Q: The target is a DUF4440 domain-containing protein from Alphaproteobacteria, possibly just one domain of it: MRTAPIALAAALFAAAGPSAARTDVSALLLKKTQAFSDAGQKGEGAEMGALLDDKVVFFNEGGDRATKSDMASSTPGPPETGVSTRMTVTDWHCEVHGNVAVASFVDDQQQDFHGQPFHARYRSVETWLKEGAAWRMIASSTIALFDDPAAVTLPAAILDEYVGTYQAAPEVQLTFTRQGADLLASTGAGPSAVQKAEVKDVFFSPGRSRSIKVFERDTVGKVVGFYLRREGHDIHFRRV

The starting design is a 78-residue minibinder: MSREEKVIKIIEVILKKYQGHAPNAQIIEVSENEDYITFKVIFVEGNFITLLKFRVDKDLKDYDEDSIKLLDIYEYDV

Predicted complex (target, then binder):
């Protein structure tokens, strides 16, 4: 599922006052922004390219630059069984200045990964230019929002299933313990850190949710390891 | 020099560089394609785990600190 940079977008607002033309442009660009986000998530390069100026300035959430050619040459990967992703544009603001419009929004990515919901949010600013009869994106910049997800409470018996020591290498281990309604993680080299569940098997540390722990179970439901995940880059820890 | 000897020498160079700072630094993966050998190193500092990725050209005759290219650094919060 990990592909190079994807533009992200979000939300809706009504323009104030009597200008139907500015309201029409804002609504049009919201639709185009949603279409761009949908195409990006699906790897639909032709659809993205149709919305881009030839000299678009585009930075993804990691600070990587992409050209129109980079984005337009994307092709959809094969469907991944058990994984679905939805991009929803929220918190839409659009300021129209004649043939230029500047929009800001949040792109809300919701993914179901084999029954486990994941939620990521990205804030973007886009600039659109009317080129003849068509509006084209001339600039986009995106940051990832590292807001903590809502925590869920898991029963102590469920939390106890994660308790143990896990190893990525002989000298690189993480130990989980339970303290009341909390799971704690320790490297042995610093203080224990509270872990909150986003959902069953998926944990984050409050204020540090850019890295998550995704526990894995065997065919009989026993916890056998976890992935320490950041932006799609995993370190595999196996239960010792 | 055999391929295995080259890999061992590269591992020694990488570990020499990082074990002075992080004695727990370890190689967790060695992979290769047609042109390159890639190495993953991890280590722990406090409540962080760091992953480093290195690349070495297969045709390179000498393996020292300057010939081993760092590709990526990822820091993971615990």
């Amino acid at each position: 599922m990990r592909t190079a940079p994807i533009a992200l977008a979000a939300a809706l607002f009504a323009a104030a006052g009597p200008s139907a033309a500015r309201t029409d442009v804002s609504a049009l660009l919201l639709k185009k922004t949603q279409a761009f986000s949908d195409a990006g998530q699906k790897g639909e390069g032709a659809e993205m390219g149709a919305l881009l100026d030839d000299k678009v300035v585009f930075f993804n959430e990691g600070g990587d630059r992409a050209t129109k050619s980079d984005m337009a040459s994307s092709t959809p990967g094969p469907p991944e069984t058990g994984v679905s992703t939805r991009m929803t544009v929220t918190d839409w603001h659009c300021e129209v200045h004649g043939n230029v419009a500047v929009a800001s929004f949040v792109d809300d990515q919701q993914q179901d990964f084999h029954g486990q919901p994941f939620h990521a949010r990205y804030r973007s600013v886009e600039t659109w230019l009317k080129e003849g009869a068509a509006w084209r994106m001339i600039a986009s910049s995106t940051i990832a929002l590292f807001d903590d997800p809502a925590a869920v409470t898991l029963p102590a018996a469920i939390l106890d299933e994660y308790v143990g020591t896990y190893q990525a290498a002989p000298e690189v281990q993480l130990t989980f313990t339970r303290q009341g309604a909390d799971l704690l993680a320790s490297t042995g080299a610093g203080p224990s850190a509270v872990q909150k569940a986003e959902v069953k098997d998926v944990f984050f540390s409050p204020g540090r949710s850019r890295s998550i722990k995704v526990f894995e179970r065997d065919t009989v439901g026993k916890v056998v390891g976890f992935y320490l995940r950041r932006e799609g880059h995993d370190i595999h820890f196996r239960r010792v | 020099m055999s391929r295995e000897e080259k890999v061992i020498k590269i591992i020694e160079v990488i570990l020499k560089k990082y074990q002075g700072h992080a004695p727990n630094a370890q190689i967790i993966e060695v992979s290769e394609n047609e042109d390159y050998i890639t190495f993953k190193v991890i280590f722990v500092e406090g409540n962080f785990i760091t992953l480093l990725k290195f690349r070495v050209d297969k045709d390179l005759k000498d393996y020292d600190e300057d010939s081993i290219k760092l590709l990526d650094i990822y820091e993971y919060d615990v």

Where do they meet?

A: On target strands bearing the nonpolar V172, L174, L228, I235 and F237, and on nearby loops. Around these lie the target's acidic E171 and basic R208, K213 and R230. The binder approaches with its own strands and loops, including its tail, Y74 to V78. All structures and binding effects here come from modelling, not experiment.

Q: What does Y76→R/V78→P do?

A: It brings a large predicted loss, with no reliable placement of the binder. Originally, Y76 lies against target L228, I235 and the R229–R230 stretch and hydrogen-bonds to the H233 backbone, while V78 touches L174, A185 and T187. Putting a charge in place of the ring and stiffening the tail could each disrupt this fit.

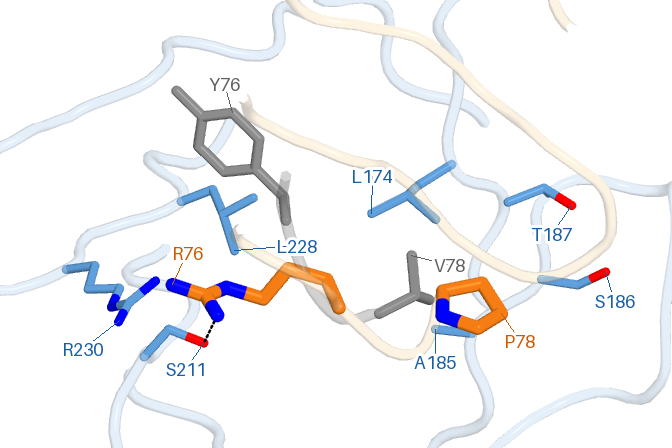
Y76→R/V78→P near target L174, T187, L228 and R230, with old side chains gray, new ones orange and target residues blue. Throughout, dashed lines are the polar contacts of just the one model drawn; a bond that most other predictions lack is treated as absent in the text.

Q: What about Y74→S/V78→E?

A: The predicted effect is strongly negative. Serine trades the tyrosine's contact with target H233 for a hydrogen bond to R230. Glutamate forms a salt bridge with target K213 and a hydrogen bond to S211, but leaves A185 and T187. The new polar links apparently cannot repay the lost packing.

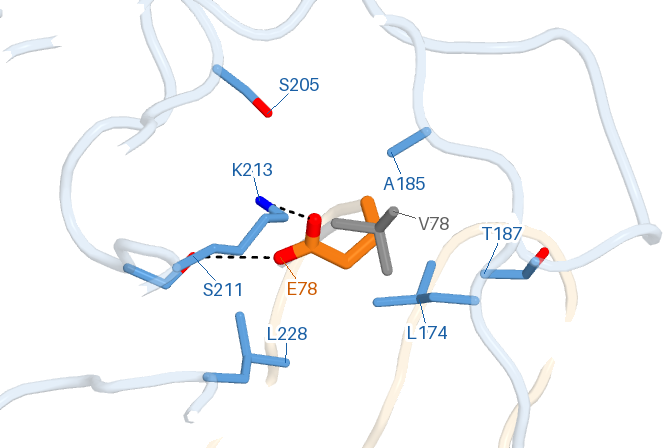
V78→E among target L174, A185, T187, S211 and K213.

Q: And N47→Y/Y74→A?

A: This variant is predicted to be damaging. Y47 rests against target P191 and R208 but lacks the asparagine's hydrogen bond to the P191 backbone. A74 loses H233 and only grazes R230. Either loss could be responsible.

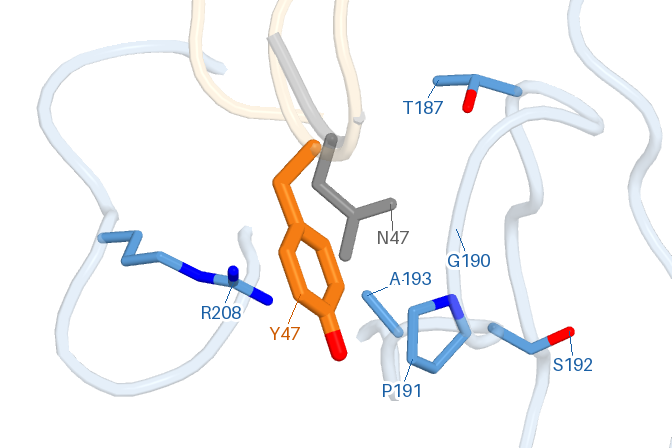
N47→Y beside target G190, P191 and R208.

Q: How does Y74→D/V78→I fare?

A: It is predicted to be tolerated, with no clear gain, so the starting design remains the current lead. Aspartate preserves the contact and hydrogen bond with target H233 and adds a salt bridge to R230. Isoleucine, branched and nonpolar like valine, still meets L174, A185 and T187. Both old roles stay filled, which may explain the tolerance.

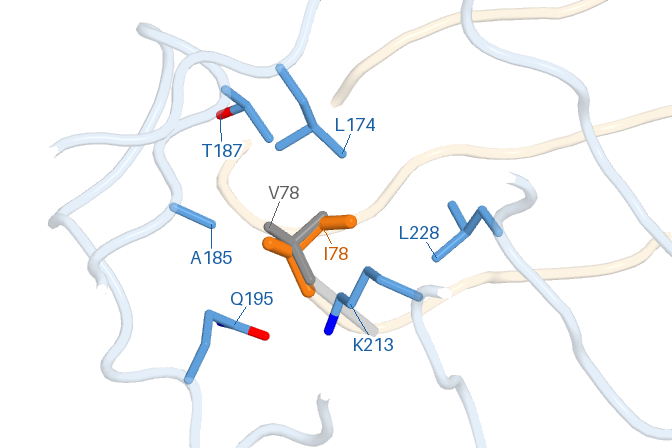
V78→I with target L174, A185, T187, Q195 and K213.

Q: What comes of E32→S/D77→R?

A: A predicted gain, and this variant becomes the current lead. Binder position 32 has no lasting target contact in either form. At 77, aspartate lay against target R208; arginine instead touches S209 and hydrogen-bonds to the backbone of P206 and G207, keeping the main-chain bond to S211. Its long side chain, rich in hydrogen-bond donors, plausibly suits the loop's carbonyls, though E32→S may also contribute.

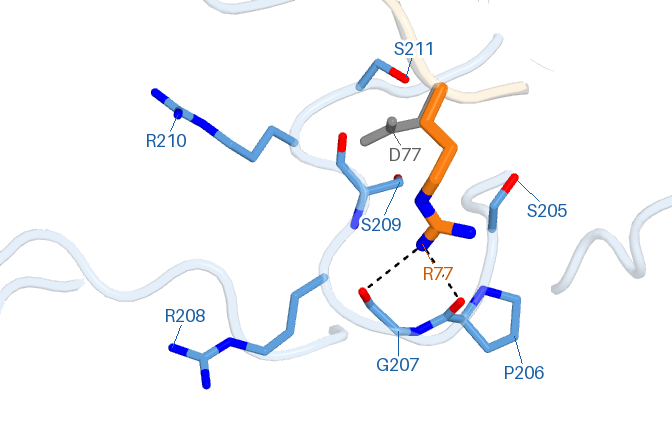
D77→R along the target loop from S205 to S211.

Q: On that background, what does Q26→Y/S31→I do?

A: The predicted effect is negative. Y26 touches target A169, P170 and E171, as glutamine did, but drops the hydrogen bond to the E171 backbone. Binder position 31 stays off the interface. The ring may fit this edge poorly, but the mutations are not tested separately.

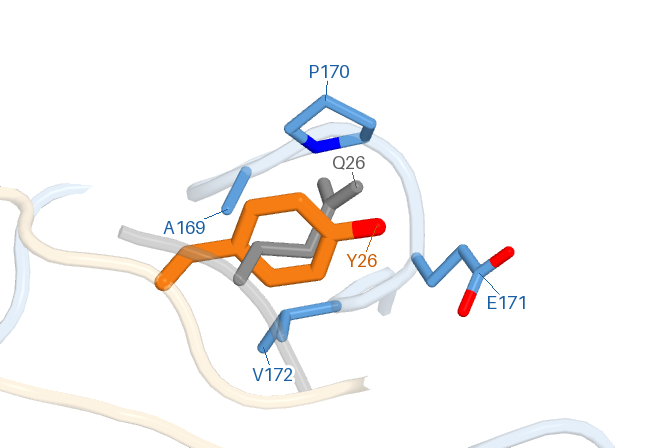
Q26→Y next to target A169, P170 and E171.

Q: How about L70→Q/R77→P?

A: A predicted loss. Proline retains the main-chain bond to target S211 and lies against R208, but cannot donate the arginine's hydrogen bonds to P206 and G207. Binder position 70 makes no stable target contact before or after, so any effect there is probably indirect.

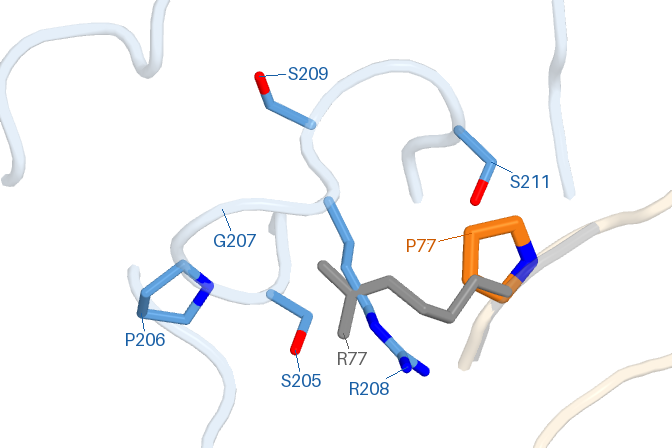
R77→P beside target P206, G207, R208 and S211.

Q: And N24→Y/R77→A?

A: This pair is predicted to be damaging. Y24 settles against target E171, which asparagine only brushed. A77 keeps the S211 bond but is too short to replace the arginine's links to P206 and G207. Since proline loses the same links, the arginine side chain seems to matter.

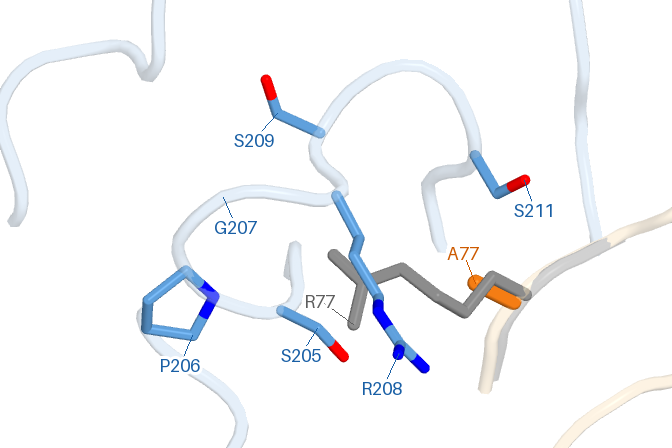
R77→A with target P206, G207, R208 and S211.

Q: What happens with N24→E/Q26→E?

A: There is a large predicted loss. Both glutamates, replacing neutral amides, sit close to the target's negatively charged E171. E26 still hydrogen-bonds to that residue's backbone, so repulsion is the likelier problem. Elsewhere, binder V44 slips off V172, and R77 loses G207 and S209.

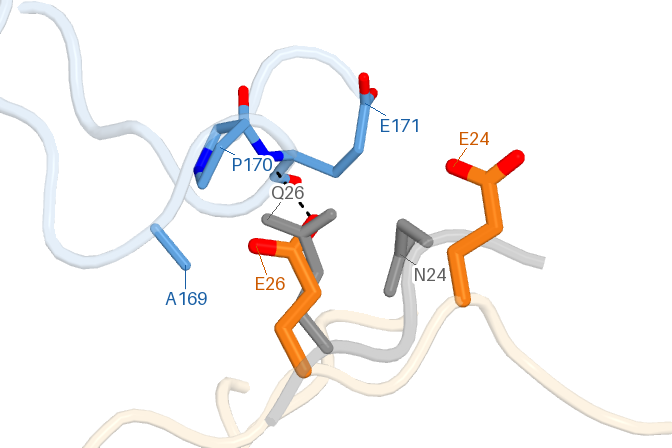
N24→E/Q26→E around target A169, P170 and E171.

Q: What is the result of I49→F/Y76→R?

A: The predicted effect is sharply negative, and the model finds no trustworthy docked arrangement. In the current lead, I49 nestles against target V172, L174 and F237, while Y76 covers L228 and I235. Phenylalanine might crowd the first patch, and arginine is a poor chemical match for the second.

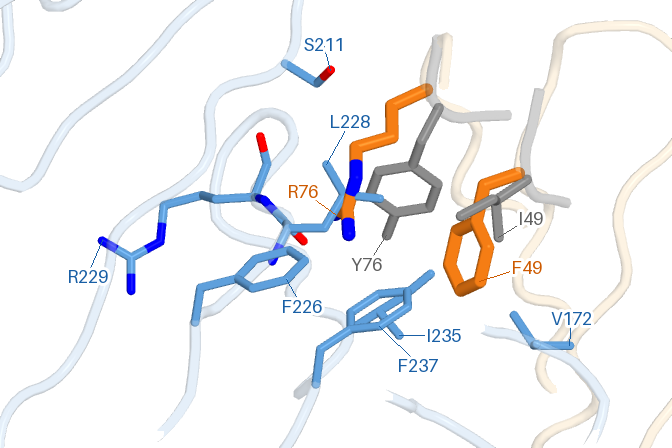
I49→F/Y76→R overlaid on the earlier design's pose, near target V172, L228, I235 and F237.

Q: And K53→E/Y76→R?

A: It is predicted to be severely damaging, again leaving the binder's position uncertain. Binder K53 has no persistent target contact to lose, whereas Y76 has many. Y76→R recurs in heavy losses with different partners, suggesting that a positive charge cannot replace the ring beside target L228, I235, R229 and R230.

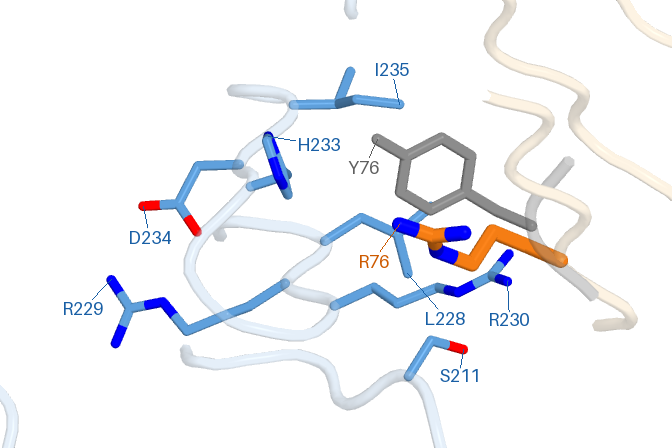
Y76→R amid target L228, R229, R230, H233 and I235.

Q: What does S31→I/L51→M give?

A: The predicted effect is positive, making this the current lead. Methionine touches target I235 just as leucine did, and binder position 31 remains away from the target. R77 adds a hydrogen bond to the target's S205 backbone. Flexible methionine may let the surfaces settle better, but the contacts do not clearly explain the gain. S31→I also appeared in a losing variant, so its share is uncertain.

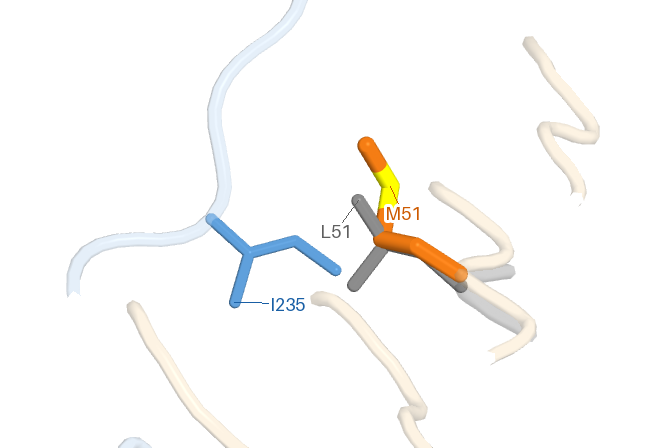
L51→M against target I235.

Q: From there, how does Q26→Y/Y36→L do?

A: It produces a large predicted loss. Y26 touches target A169, P170 and E171 without the glutamine's hydrogen bond, and binder R77 lets go of S205. Position 36 is off the interface, though removing its ring could unsettle the binder's fold. Both variants containing Y26 lose, which casts suspicion on it without isolating it.

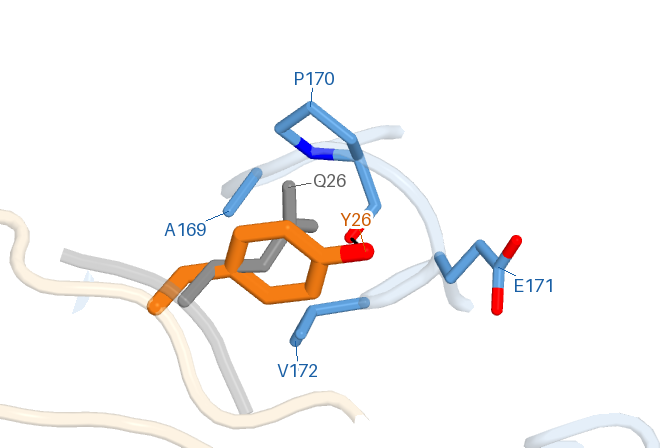
Q26→Y facing target A169, P170, E171 and V172.

Q: What about I37→T/N47→D?

A: The predicted effect is negative. D47 exchanges the hydrogen bond to the target's P191 backbone for a salt bridge with R208. Binder R77 now lies near the like-charged R208 and loses its bonds to S205 and P206, so the new bridge may cost more than it supplies. Position 37 has no regular target contact in either form.

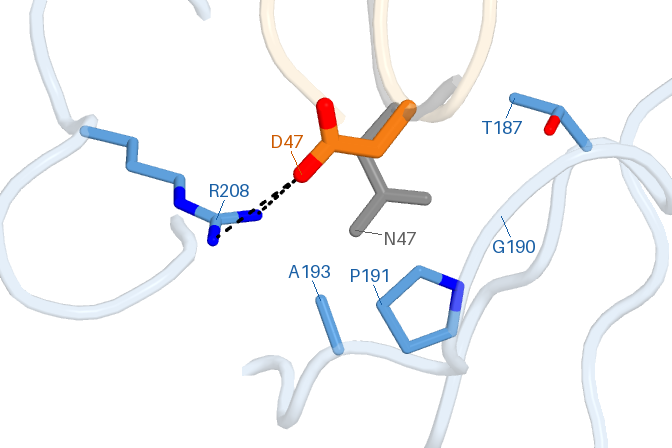
N47→D near target G190, P191 and R208.

Q: And Q26→N/Y74→H?

A: The pair is predicted to be tolerated, scarcely differing from the current lead, which stays. The shorter N26 touches only target A169, while H74 keeps contact with H233 but not the hydrogen bond or R230. Neither the E171 bond at 26 nor the H233 bond at 74 looks essential, so a lost bond alone probably does not explain the Y26 results.

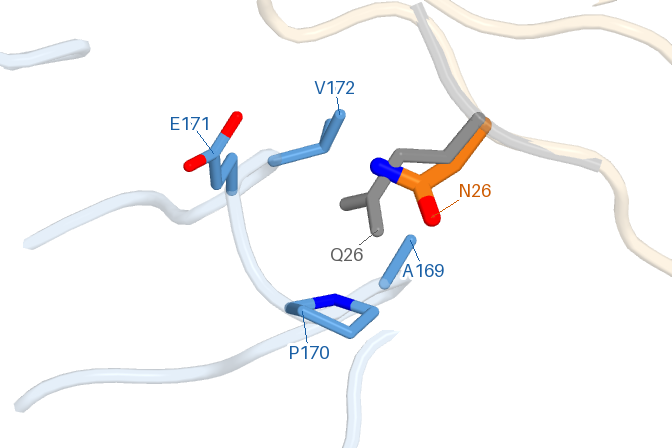
Q26→N alongside target A169, P170 and E171.

Q: How does N47→V/R77→N turn out?

A: It gives a predicted loss. Valine touches target P191, but its side chain cannot hydrogen-bond. N77 keeps the main-chain bond to S211 and rests against R208, losing the links to S205, P206 and G207. Polarity without reach seems insufficient at 77, although both mutations remove hydrogen bonds.

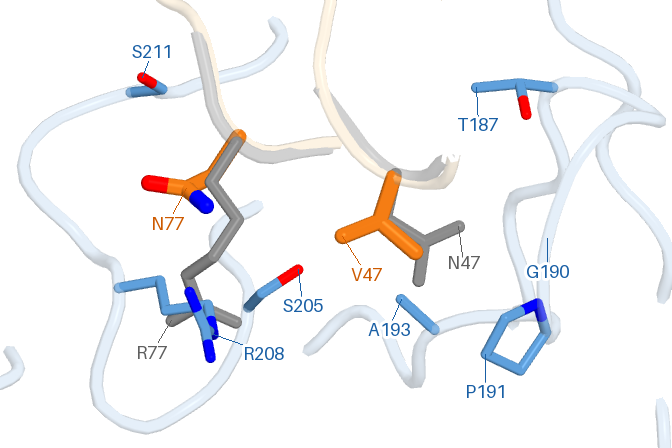
N47→V/R77→N near target P191, S205, R208 and S211.

Q: What does N24→I/I42→V change?

A: The predicted effect is about neutral, and the mutations are not kept. I24 makes fuller contact with target E171 than asparagine did. V42 stays on V172 and touches I235 instead of A168. This patch appears to accept a slightly smaller nonpolar side chain.

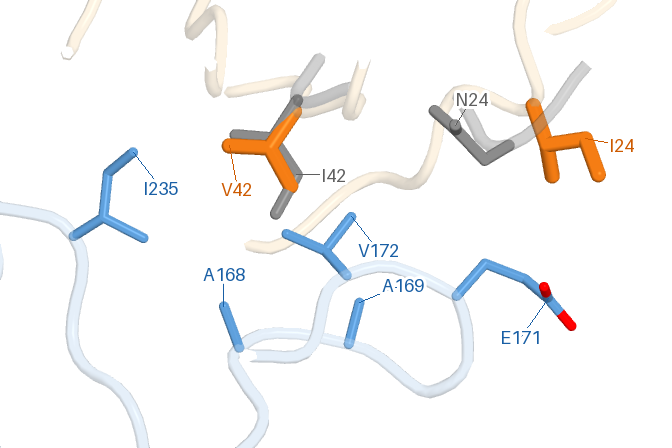
N24→I/I42→V with target A168, E171, V172 and I235.

Q: And N24→V/M51→Q?

A: A large predicted loss, with no dependable bound structure. Binder N24 only skims target E171 and V172, and the similar isoleucine was tolerated there. That points toward M51→Q, which would put a polar amide where methionine meets the nonpolar I235, though the two mutations are not separated.

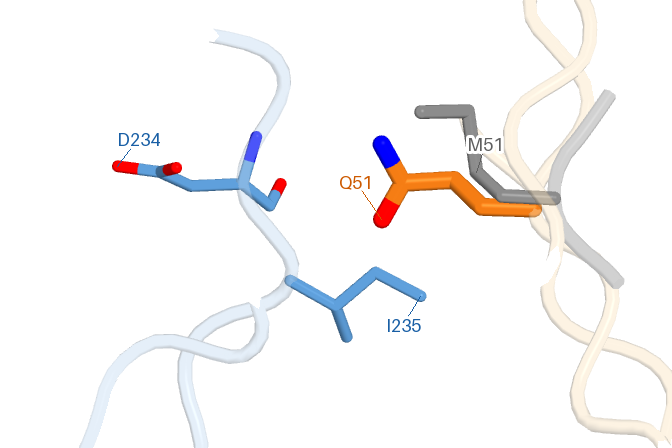
M51→Q overlaid on the earlier design's pose, by target D234 and I235.

Q: Which design comes out best overall?

A: The one carrying S31→I/E32→S/L51→M/D77→R, which is predicted to improve on the start and has a confidently modelled interface: MSREEKVIKIIEVILKKYQGHAPNAQIIEVISNEDYITFKVIFVEGNFITMLKFRVDKDLKDYDEDSIKLLDIYEYRV

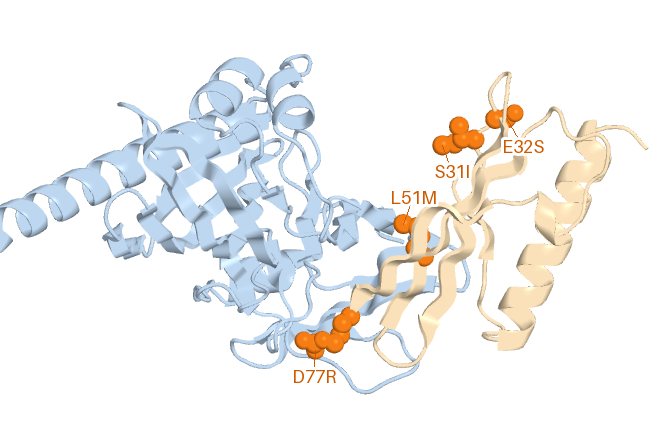
The whole final complex, with the target pale blue, the binder pale orange and side chains that differ from the start as orange spheres.

Q: What does this target want from a binder?

A: The predictions favor nonpolar side chains at binder positions 42, 44, 49 and 51, covering target V172, L174, L228, I235 and F237. In the tail, they favor tyrosine at 76 against L228 and I235, arginine at 77 reaching the S205–G207 backbone, and valine or isoleucine at 78 by L174 and T187. Position 74 accepts tyrosine, aspartate or histidine, all of which touch H233. At the edges, asparagine is preferred at 47, bonding to the P191 backbone, and a neutral amide at 26.

They disfavor arginine at 76, short side chains at 77, glutamate at 78, glutamine at 51, tyrosine at 26 and added negative charge near target E171. Since every variant changes two positions, these preferences are inferences. Throughout, a new salt bridge brings no predicted gain when existing packing or hydrogen bonds are lost along with it.